Refining a nanobody against SinR

A largely helical protein surface on which leucines lie beside glutamines and charged residues poses a mixed chemical problem. A binder has to cover the hydrocarbon without stripping water from polar groups that it cannot supply with new partners. Here the surface belongs to the HTH-type transcriptional regulator SinR, and the binder is a nanobody that meets it through CDR2 and CDR3. All structures and binding outcomes are computational predictions, not experimental measurements.

The target sequence is: MNLGRAITLCRKQRGWNQAQLAEKAEISVSYLSLLEQNKRKDPTLSVIQKIAEALAVPSGILFFLAADQTELAGLPLDLQEKLSFTALQLLNEEPSEQALL

The starting nanobody is: QVQLVESGGGLVQAGGSLRLSCAASGFTLSDYAVAWFRRAPGKEREFVAAISRSGDFTFYTDSVKGRFTISRDHAKNTVSLQMNSLRPEDTAVYYCAAARIMYFVVLGEGVDYWGQGTRVTVSA

Here is the predicted structure of the unmutated complex.
């Protein structure tokens, strides 16, 4: 699992720097930097939820983007593809009411 | 050994059509989502179109929607980009890329294979 890469990709797709995401997620910039570099391997679920809310994506989508191929192998291909397409749609929209549902 | 090779580029007048092909050798392309990218002179590489492993999902950049169609042929181990109603701003080197997850190939991240590129020139 590569949560740091998933966070970095979502943040960059929103056009934000680390300071902007850290402020919205109510975490320190140094902590976010360590997460994105994978130097903090076990963030709490509360931290992950704050980051997902700040990015305006469901935390389940963030975990899907963090998953490697072996972690996804239990899902049918059509479901993996639907999740991937859904993530693309969510991250190409303005942060809005829809992303918070 | 293992490679992606693009073909079908060339010179075409505005309003014309081209069909690009991305062929895999040394691996099974049907195990991968595939995207086309392009790089115009003096610009950064940009995403054009992507197709999922199964072929059931496609995704396009806004400037090409309705004009370009991505498709795949599992039997031929290829992915194609049909480009219609070409404009001078479509002039670029076009690259195909393969990754296991469609989300990543669209972003150009975690790409397992890149092609060398094929040049498309659209004259006014």
């Amino acid at each position: 699992m590569n949560l740091g890469r998933a966070i970095t990709l979502c943040r960059k797709q929103r056009g934000w720097n680390q300071a902007q995401l850290a402020e919205k997620a109510e975490i320190s910039v140094s902590y976010l930097s360590l997460l994105e570099q994978n130097k903090r391997k076990d963030p709490t679920l509360s931290v992950i939820q704050k980051i997902a809310e700040a990015l305006a994506v469901p935390s389940g989508i963030l975990f899907f983007l963090a998953a490697d191929q072996t972690e996804l192998a239990g899902l049918p291909l059509d479901l993996q593809e639907k999740l991937s397409f859904t993530a693309l749609q969510l991250l190409n929209e303005e942060p809005s009411e829809q992303a918070l549902l | 050994q293992v490679q992606l090779v693009e073909s079908g580029g060339g010179l075409v007048q505005a309003g014309g059509s081209l069909r690009l092909s991305c062929a895999a050798s040394g691996f099974t392309l049907s195990d991968y989502a595939v995207a086309w990218f392009r790089r115009a002179p003096g610009k950064e590489r940009e995403f054009v179109a992507a197709i999922s492993r199964s072929g059931d999902f496609t995704f396009y950049t806004d400037s090409v929607k309705g004009r370009f169609t991505i498709s795949r042929d599992h039997a031929k181990n290829t992915v194609s980009l049909q480009m219609n109603s070409l404009r001078p701003e479509d002039t670029a080197v076009y690259y195909c890329a393969a990754a296991r997850i469609m989300y990543f190939v669209v972003l150009g991240e975690g790409v397992d294979y890149w092609g060398q590129g094929t040049r498309v020139t659209v004259s006014a």

Residues are numbered sequentially along each chain, not by an antibody scheme. Each candidate is one nanobody mutation made on the running best, which at first is the starting design.

The first candidate is F57E, in CDR2, where the phenylalanine lies against SinR's E81, K82 and F85. The calculation disfavors it. No reliable pose emerges, but trading an aromatic face for a carboxylate near the target's E81 plausibly costs packing and adds repulsion.

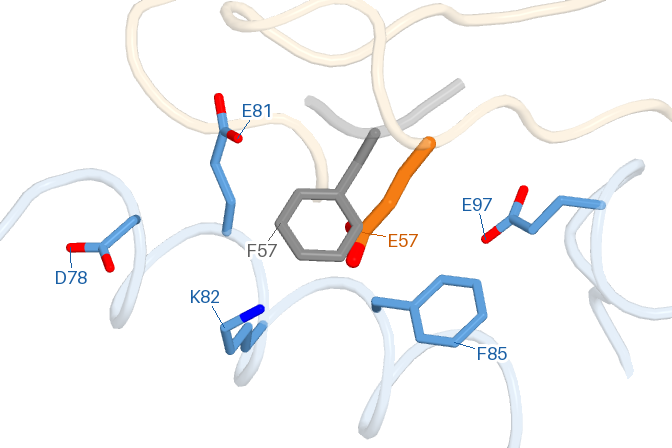
F57E is shown with the old side chain in gray, the new one in orange, and SinR's D78, E81, K82, F85 and E97 in blue. The close-ups each come from a single predicted structure, whose polar contacts are dashed; a bond that most other predictions lack is treated as absent in the text.

Next door, T58I replaces a threonine that only grazes the target's F85. The calculation is indifferent, and threonine stays. Isoleucine makes the same glancing contact, and although the nanobody's F59 now reaches SinR's F85, that addition brings no evident benefit.

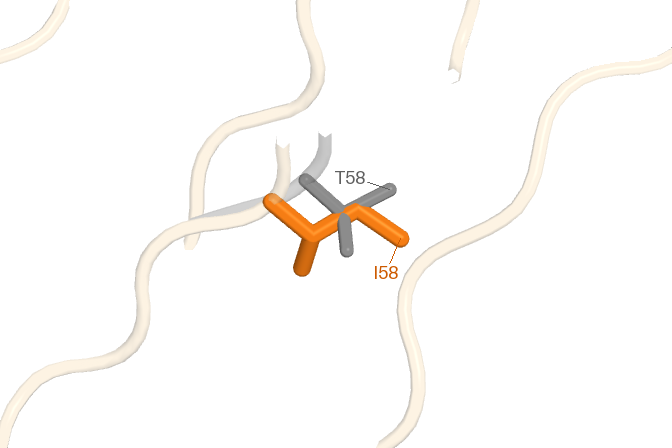
T58I is shown with no target residue near enough to be drawn.

F57N puts a small, neutral amide in place of the ring that covers SinR's E81, K82 and F85. This candidate is disfavored and cannot be placed with confidence. Since asparagine carries no charge, repulsion alone is unlikely to explain the position's sensitivity.

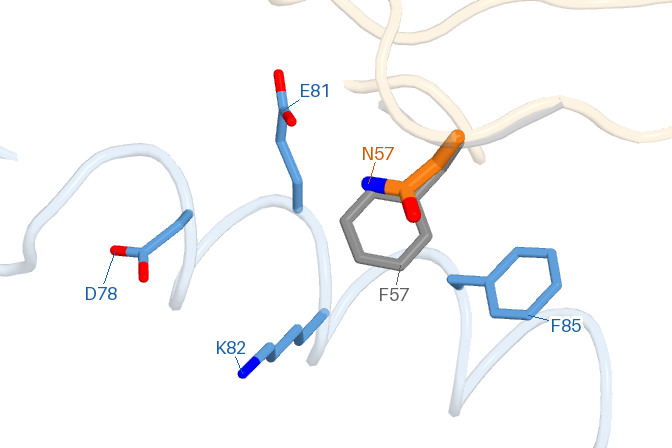
F57N is laid onto the earlier design's pose, beside SinR's D78, E81, K82 and F85.

D56N neutralizes a CDR2 aspartate that sits close to another negative charge, the target's E81. The result is about level with the running best, which is kept. The asparagine just brushes SinR's D78. Perhaps water already screens the two carboxylates, leaving little repulsion to relieve.

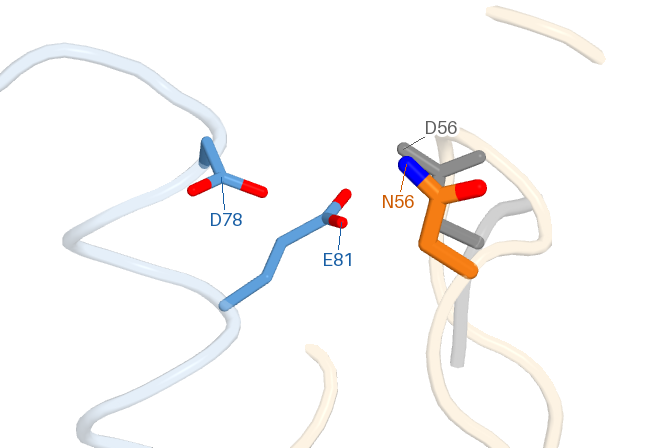
D56N appears with the target's D78 and E81.

R53W brings a bulky indole to a CDR2 position where arginine rests on SinR's L77 and makes a backbone hydrogen bond with its E81. The mutation is disfavored by the calculation. There is no dependable pose to inspect, though a rigid double ring may fit poorly where a flexible chain can adapt.

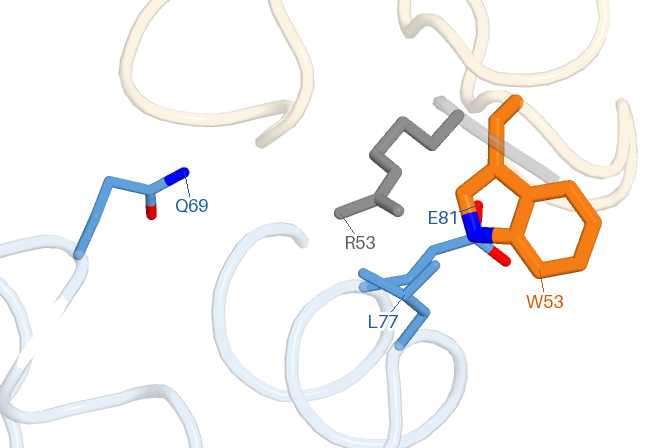
R53W is drawn near SinR's Q69, L77 and E81.

R53M swaps the same arginine, with its contacts to the target's L77 and E81, for an unbranched, uncharged chain. The calculation has no clear preference, so arginine remains. Methionine preserves both interactions, suggesting that a slender, flexible shape matters more here than positive charge.

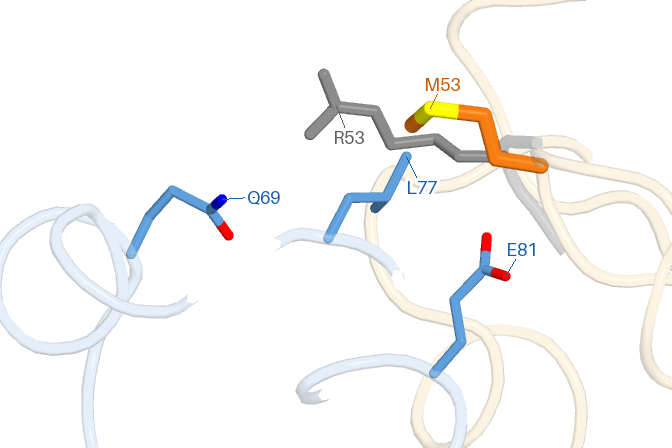
R53M is drawn near SinR's Q69, L77 and E81.

With F57V, the ring against SinR's E81, K82 and F85 becomes a short, branched hydrocarbon. Valine is disfavored, and the model finds no convincing arrangement for the complex. Taken with glutamate and asparagine, this implies that being hydrophobic is insufficient and that the reach and flat surface of phenylalanine count.

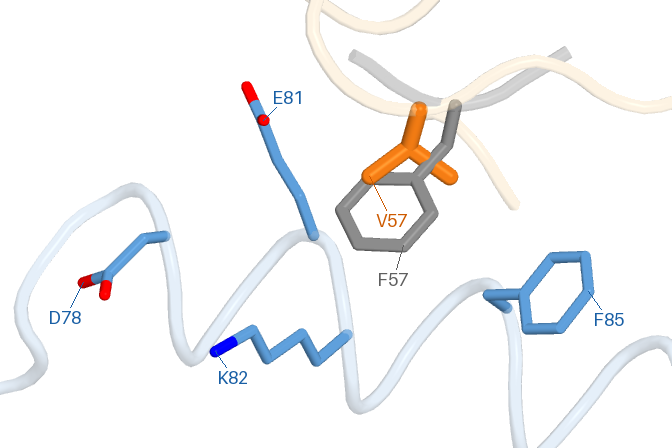
F57V is shown among the target's D78, E81, K82 and F85.

S54Y enlarges a CDR2 serine that makes both side-chain and backbone hydrogen bonds with SinR's E81. The calculation disfavors the change and leaves the pose uncertain. Tyrosine also has a hydroxyl, but carries it much farther from the backbone, probably too far to reproduce serine's close hold on the carboxylate.

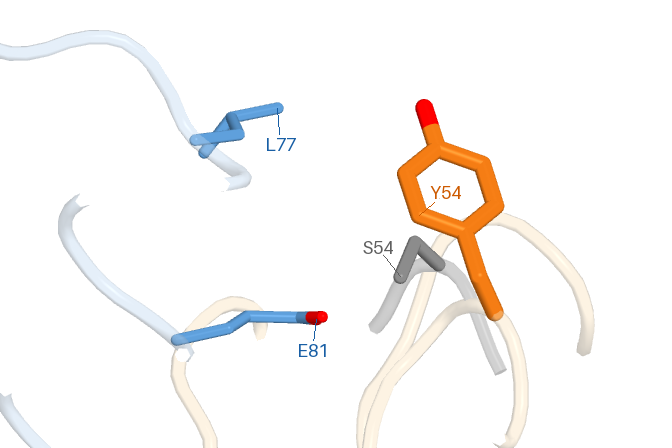
S54Y appears beside SinR's L77 and E81.

In CDR3, I101R replaces an isoleucine that only skims the target's Q69, L72 and S84. This candidate is favored and becomes the running best. The arginine hydrogen-bonds to the backbone of SinR's F64 and A67 and lies against its L72, while the nanobody's Y103 gains a hydrogen bond to the target's Q13. The likely advantage is that a long chain tipped with donors can reach backbone carbonyls to which isoleucine offers nothing.

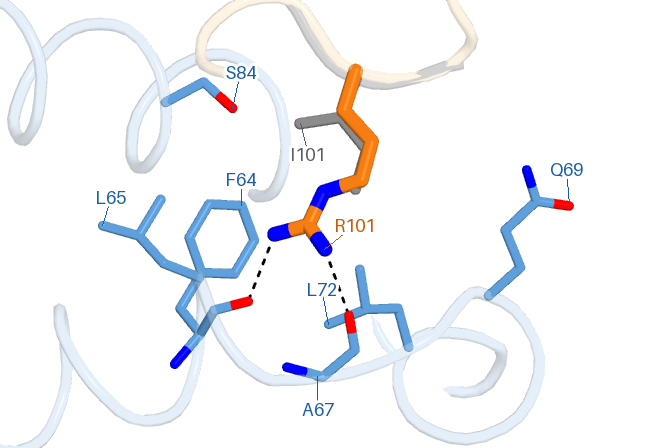
I101R is shown with SinR's F64, L65, A67, Q69, L72 and S84.

On that new background, E109Y changes a CDR3 glutamate that leans on SinR's L9. It is neither favored nor disfavored, and is not carried forward. Tyrosine touches the target's R5 as well as L9, so a wider contact here does not by itself improve predicted binding.

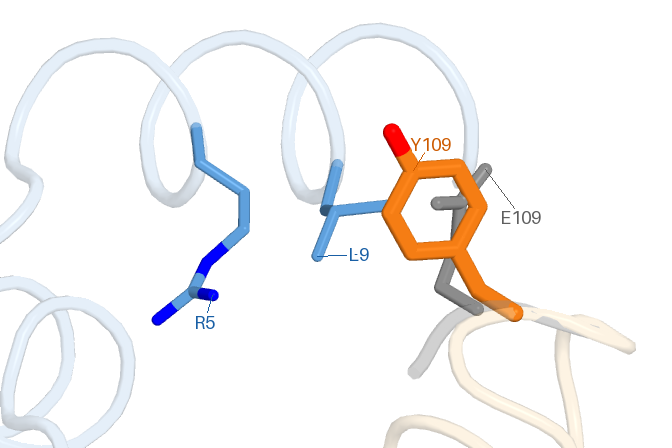
E109Y is drawn with the target's R5 and L9.

Y103Q removes a CDR3 ring that sits among SinR's L65, A87, L88 and L91 and hydrogen-bonds to its Q13. The calculation disfavors this candidate. Glutamine contacts the target's L9, L65 and S84, with a hydrogen bond to the last, but the nanobody's M102 loses SinR's L88 and its E109 loses SinR's L9. A new polar bond apparently cannot make up for an aromatic ring in so leucine-rich a pocket.

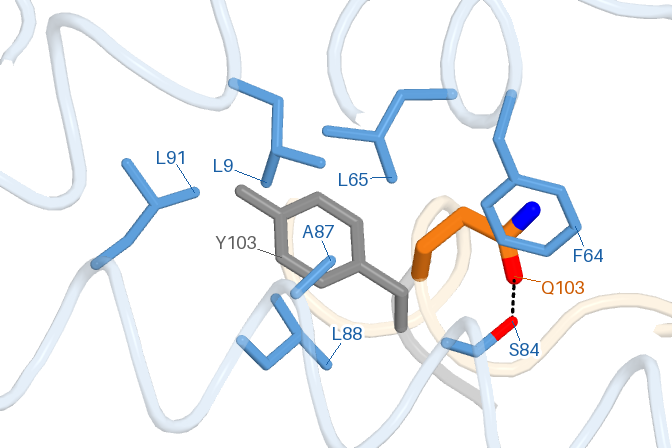
Y103Q appears among SinR's L9, F64, L65, S84, A87, L88 and L91.

R101F exchanges the arginine that engages SinR's L72 and the backbone of its F64 and A67 for an aromatic ring. It is strongly disfavored. Phenylalanine lies against the target's Q69 and Q80 instead, and the nanobody's Y103 loses its contacts with SinR's Q13, A87 and L91. Neither isoleucine nor phenylalanine has a side-chain donor, which supports the idea that arginine's hydrogen bonds anchor this part of the loop.

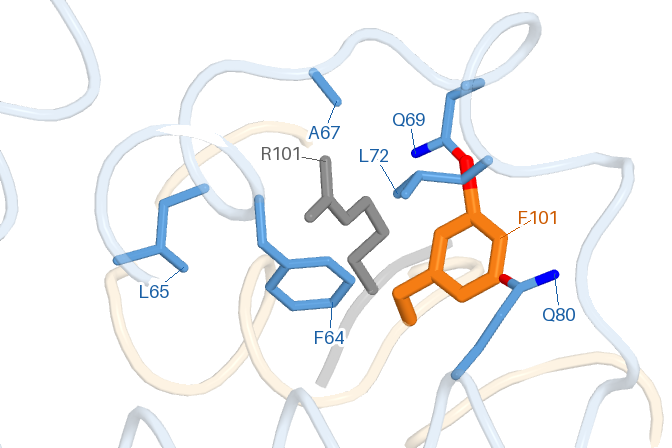
R101F is shown with the target's F64, L65, A67, Q69, L72 and Q80.

F59Y adds a hydroxyl to the CDR2 ring that rests on SinR's L88 and N92. The calculation rates the two designs about equally, and phenylalanine is retained. Tyrosine keeps only the contact with the target's L88, hinting that the one with N92 is dispensable.

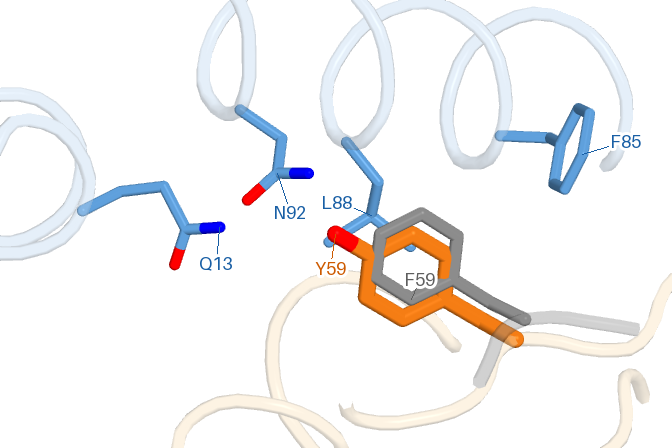
F59Y is drawn near SinR's Q13, F85, L88 and N92.

R100Q takes the charge off a CDR3 arginine that, in the running best, scarcely meets the target's Q69. The outcome is essentially unchanged, as is the running best. Glutamine makes the same marginal contact, so this position seems to contribute little, even though the nanobody's neighboring R101 matters greatly.

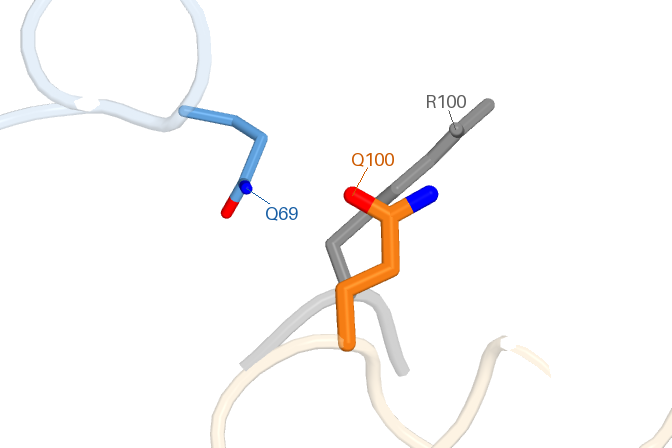
R100Q appears with the target's Q69.

V106M lengthens a compact CDR3 side chain that sits against SinR's L88. The calculation disfavors it by a wide margin. Methionine still touches that leucine, and the nanobody's F59 picks up the target's F85, but the nanobody's M102 loses its contact with the leucine and its Y103 loses the bond to SinR's Q13. The longer chain may displace its neighbors, although these contact changes do not fully explain so large a penalty.

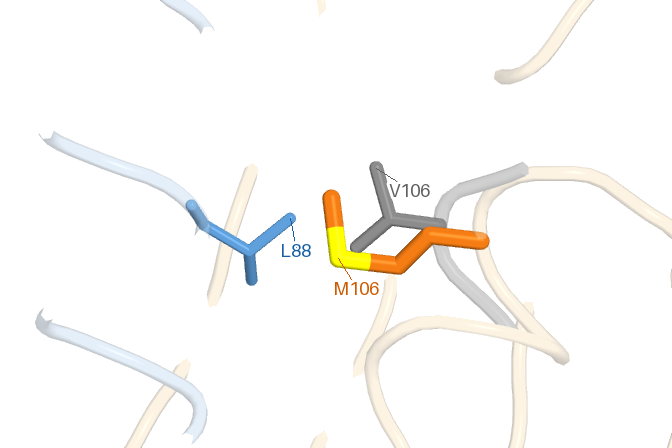
V106M is shown beside SinR's L88.

F57N is now made on the design carrying I101R, again replacing the ring that lies over SinR's E81, K82 and F85. Here it is heavily disfavored, with no trustworthy pose. The added hydrogen bonds in CDR3 apparently cannot stand in for aromatic packing in CDR2.

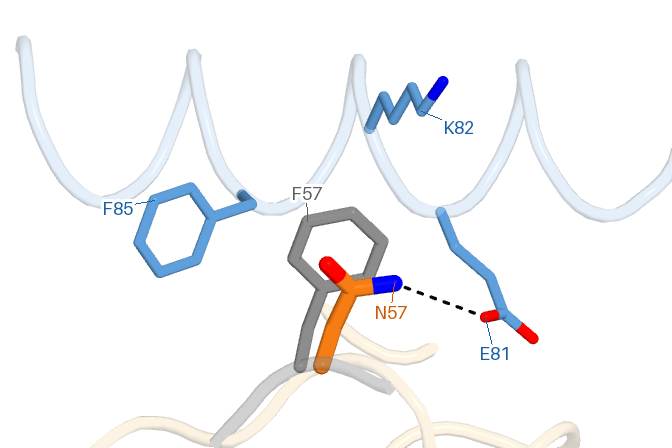
F57N is drawn with the target's E81, K82 and F85.

Y103F takes the hydroxyl off the tyrosine that bonds to SinR's Q13 and nestles among its L65, A87, L88 and L91. The calculation favors this mutation, and it joins the running best. The hydrogen bond is gone, but the ring keeps those hydrophobic neighbors and adds the target's L9 and C10. Without a hydroxyl to accommodate, it probably settles more fully into the pocket. The order of preference, phenylalanine over tyrosine over glutamine, fits a site that rewards nonpolar aromatic surface.

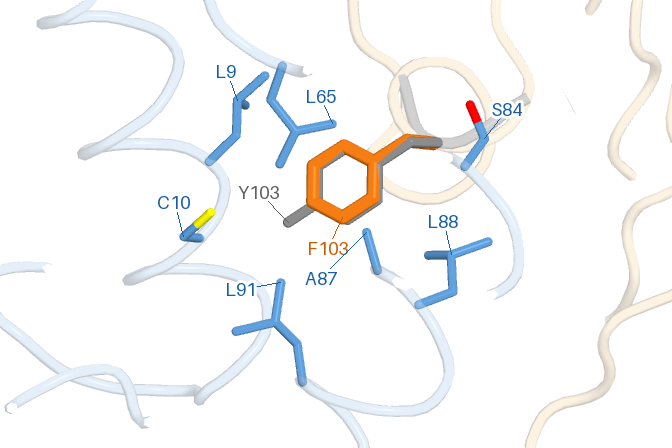
Y103F appears among SinR's L9, C10, L65, S84, A87, L88 and L91.

The best design overall carries I101R and Y103F. The calculation favors it strongly over the start, although its predicted interface is only moderately confident.

Its sequence is: QVQLVESGGGLVQAGGSLRLSCAASGFTLSDYAVAWFRRAPGKEREFVAAISRSGDFTFYTDSVKGRFTISRDHAKNTVSLQMNSLRPEDTAVYYCAAARRMFFVVLGEGVDYWGQGTRVTVSA

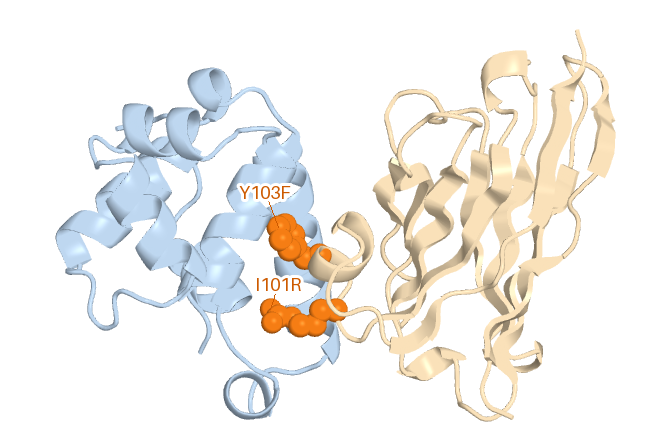
The whole final complex is shown with SinR in pale blue, the nanobody in pale orange, and the side chains changed by I101R and Y103F as orange spheres.

Against this face of SinR, the predictions favor a hydrophobic center with well-placed hydrogen bonds beside it. In the nanobody's CDR3, that means phenylalanine at 103 for the pocket lined by the target's L9, C10, L65, A87, L88 and L91, and arginine at 101 to reach the backbone of the target's F64 and A67. A compact valine at 106 is preferred against SinR's L88. In CDR2, the predictions favor phenylalanine at 57 across the target's E81, K82 and F85, a small serine at 54 that joins the nanobody's S52 in bonding to that glutamate, and a flexible arginine or methionine at 53 along SinR's L77.

Nanobody positions 56, 58, 59, 100 and 109 each tolerate the one substitution tried, with no predicted gain. The changes to avoid, on these calculations, are removing the ring at 57 or 103, putting a large aromatic at 53 or 54, placing a purely hydrophobic residue at 101, and lengthening 106 to methionine.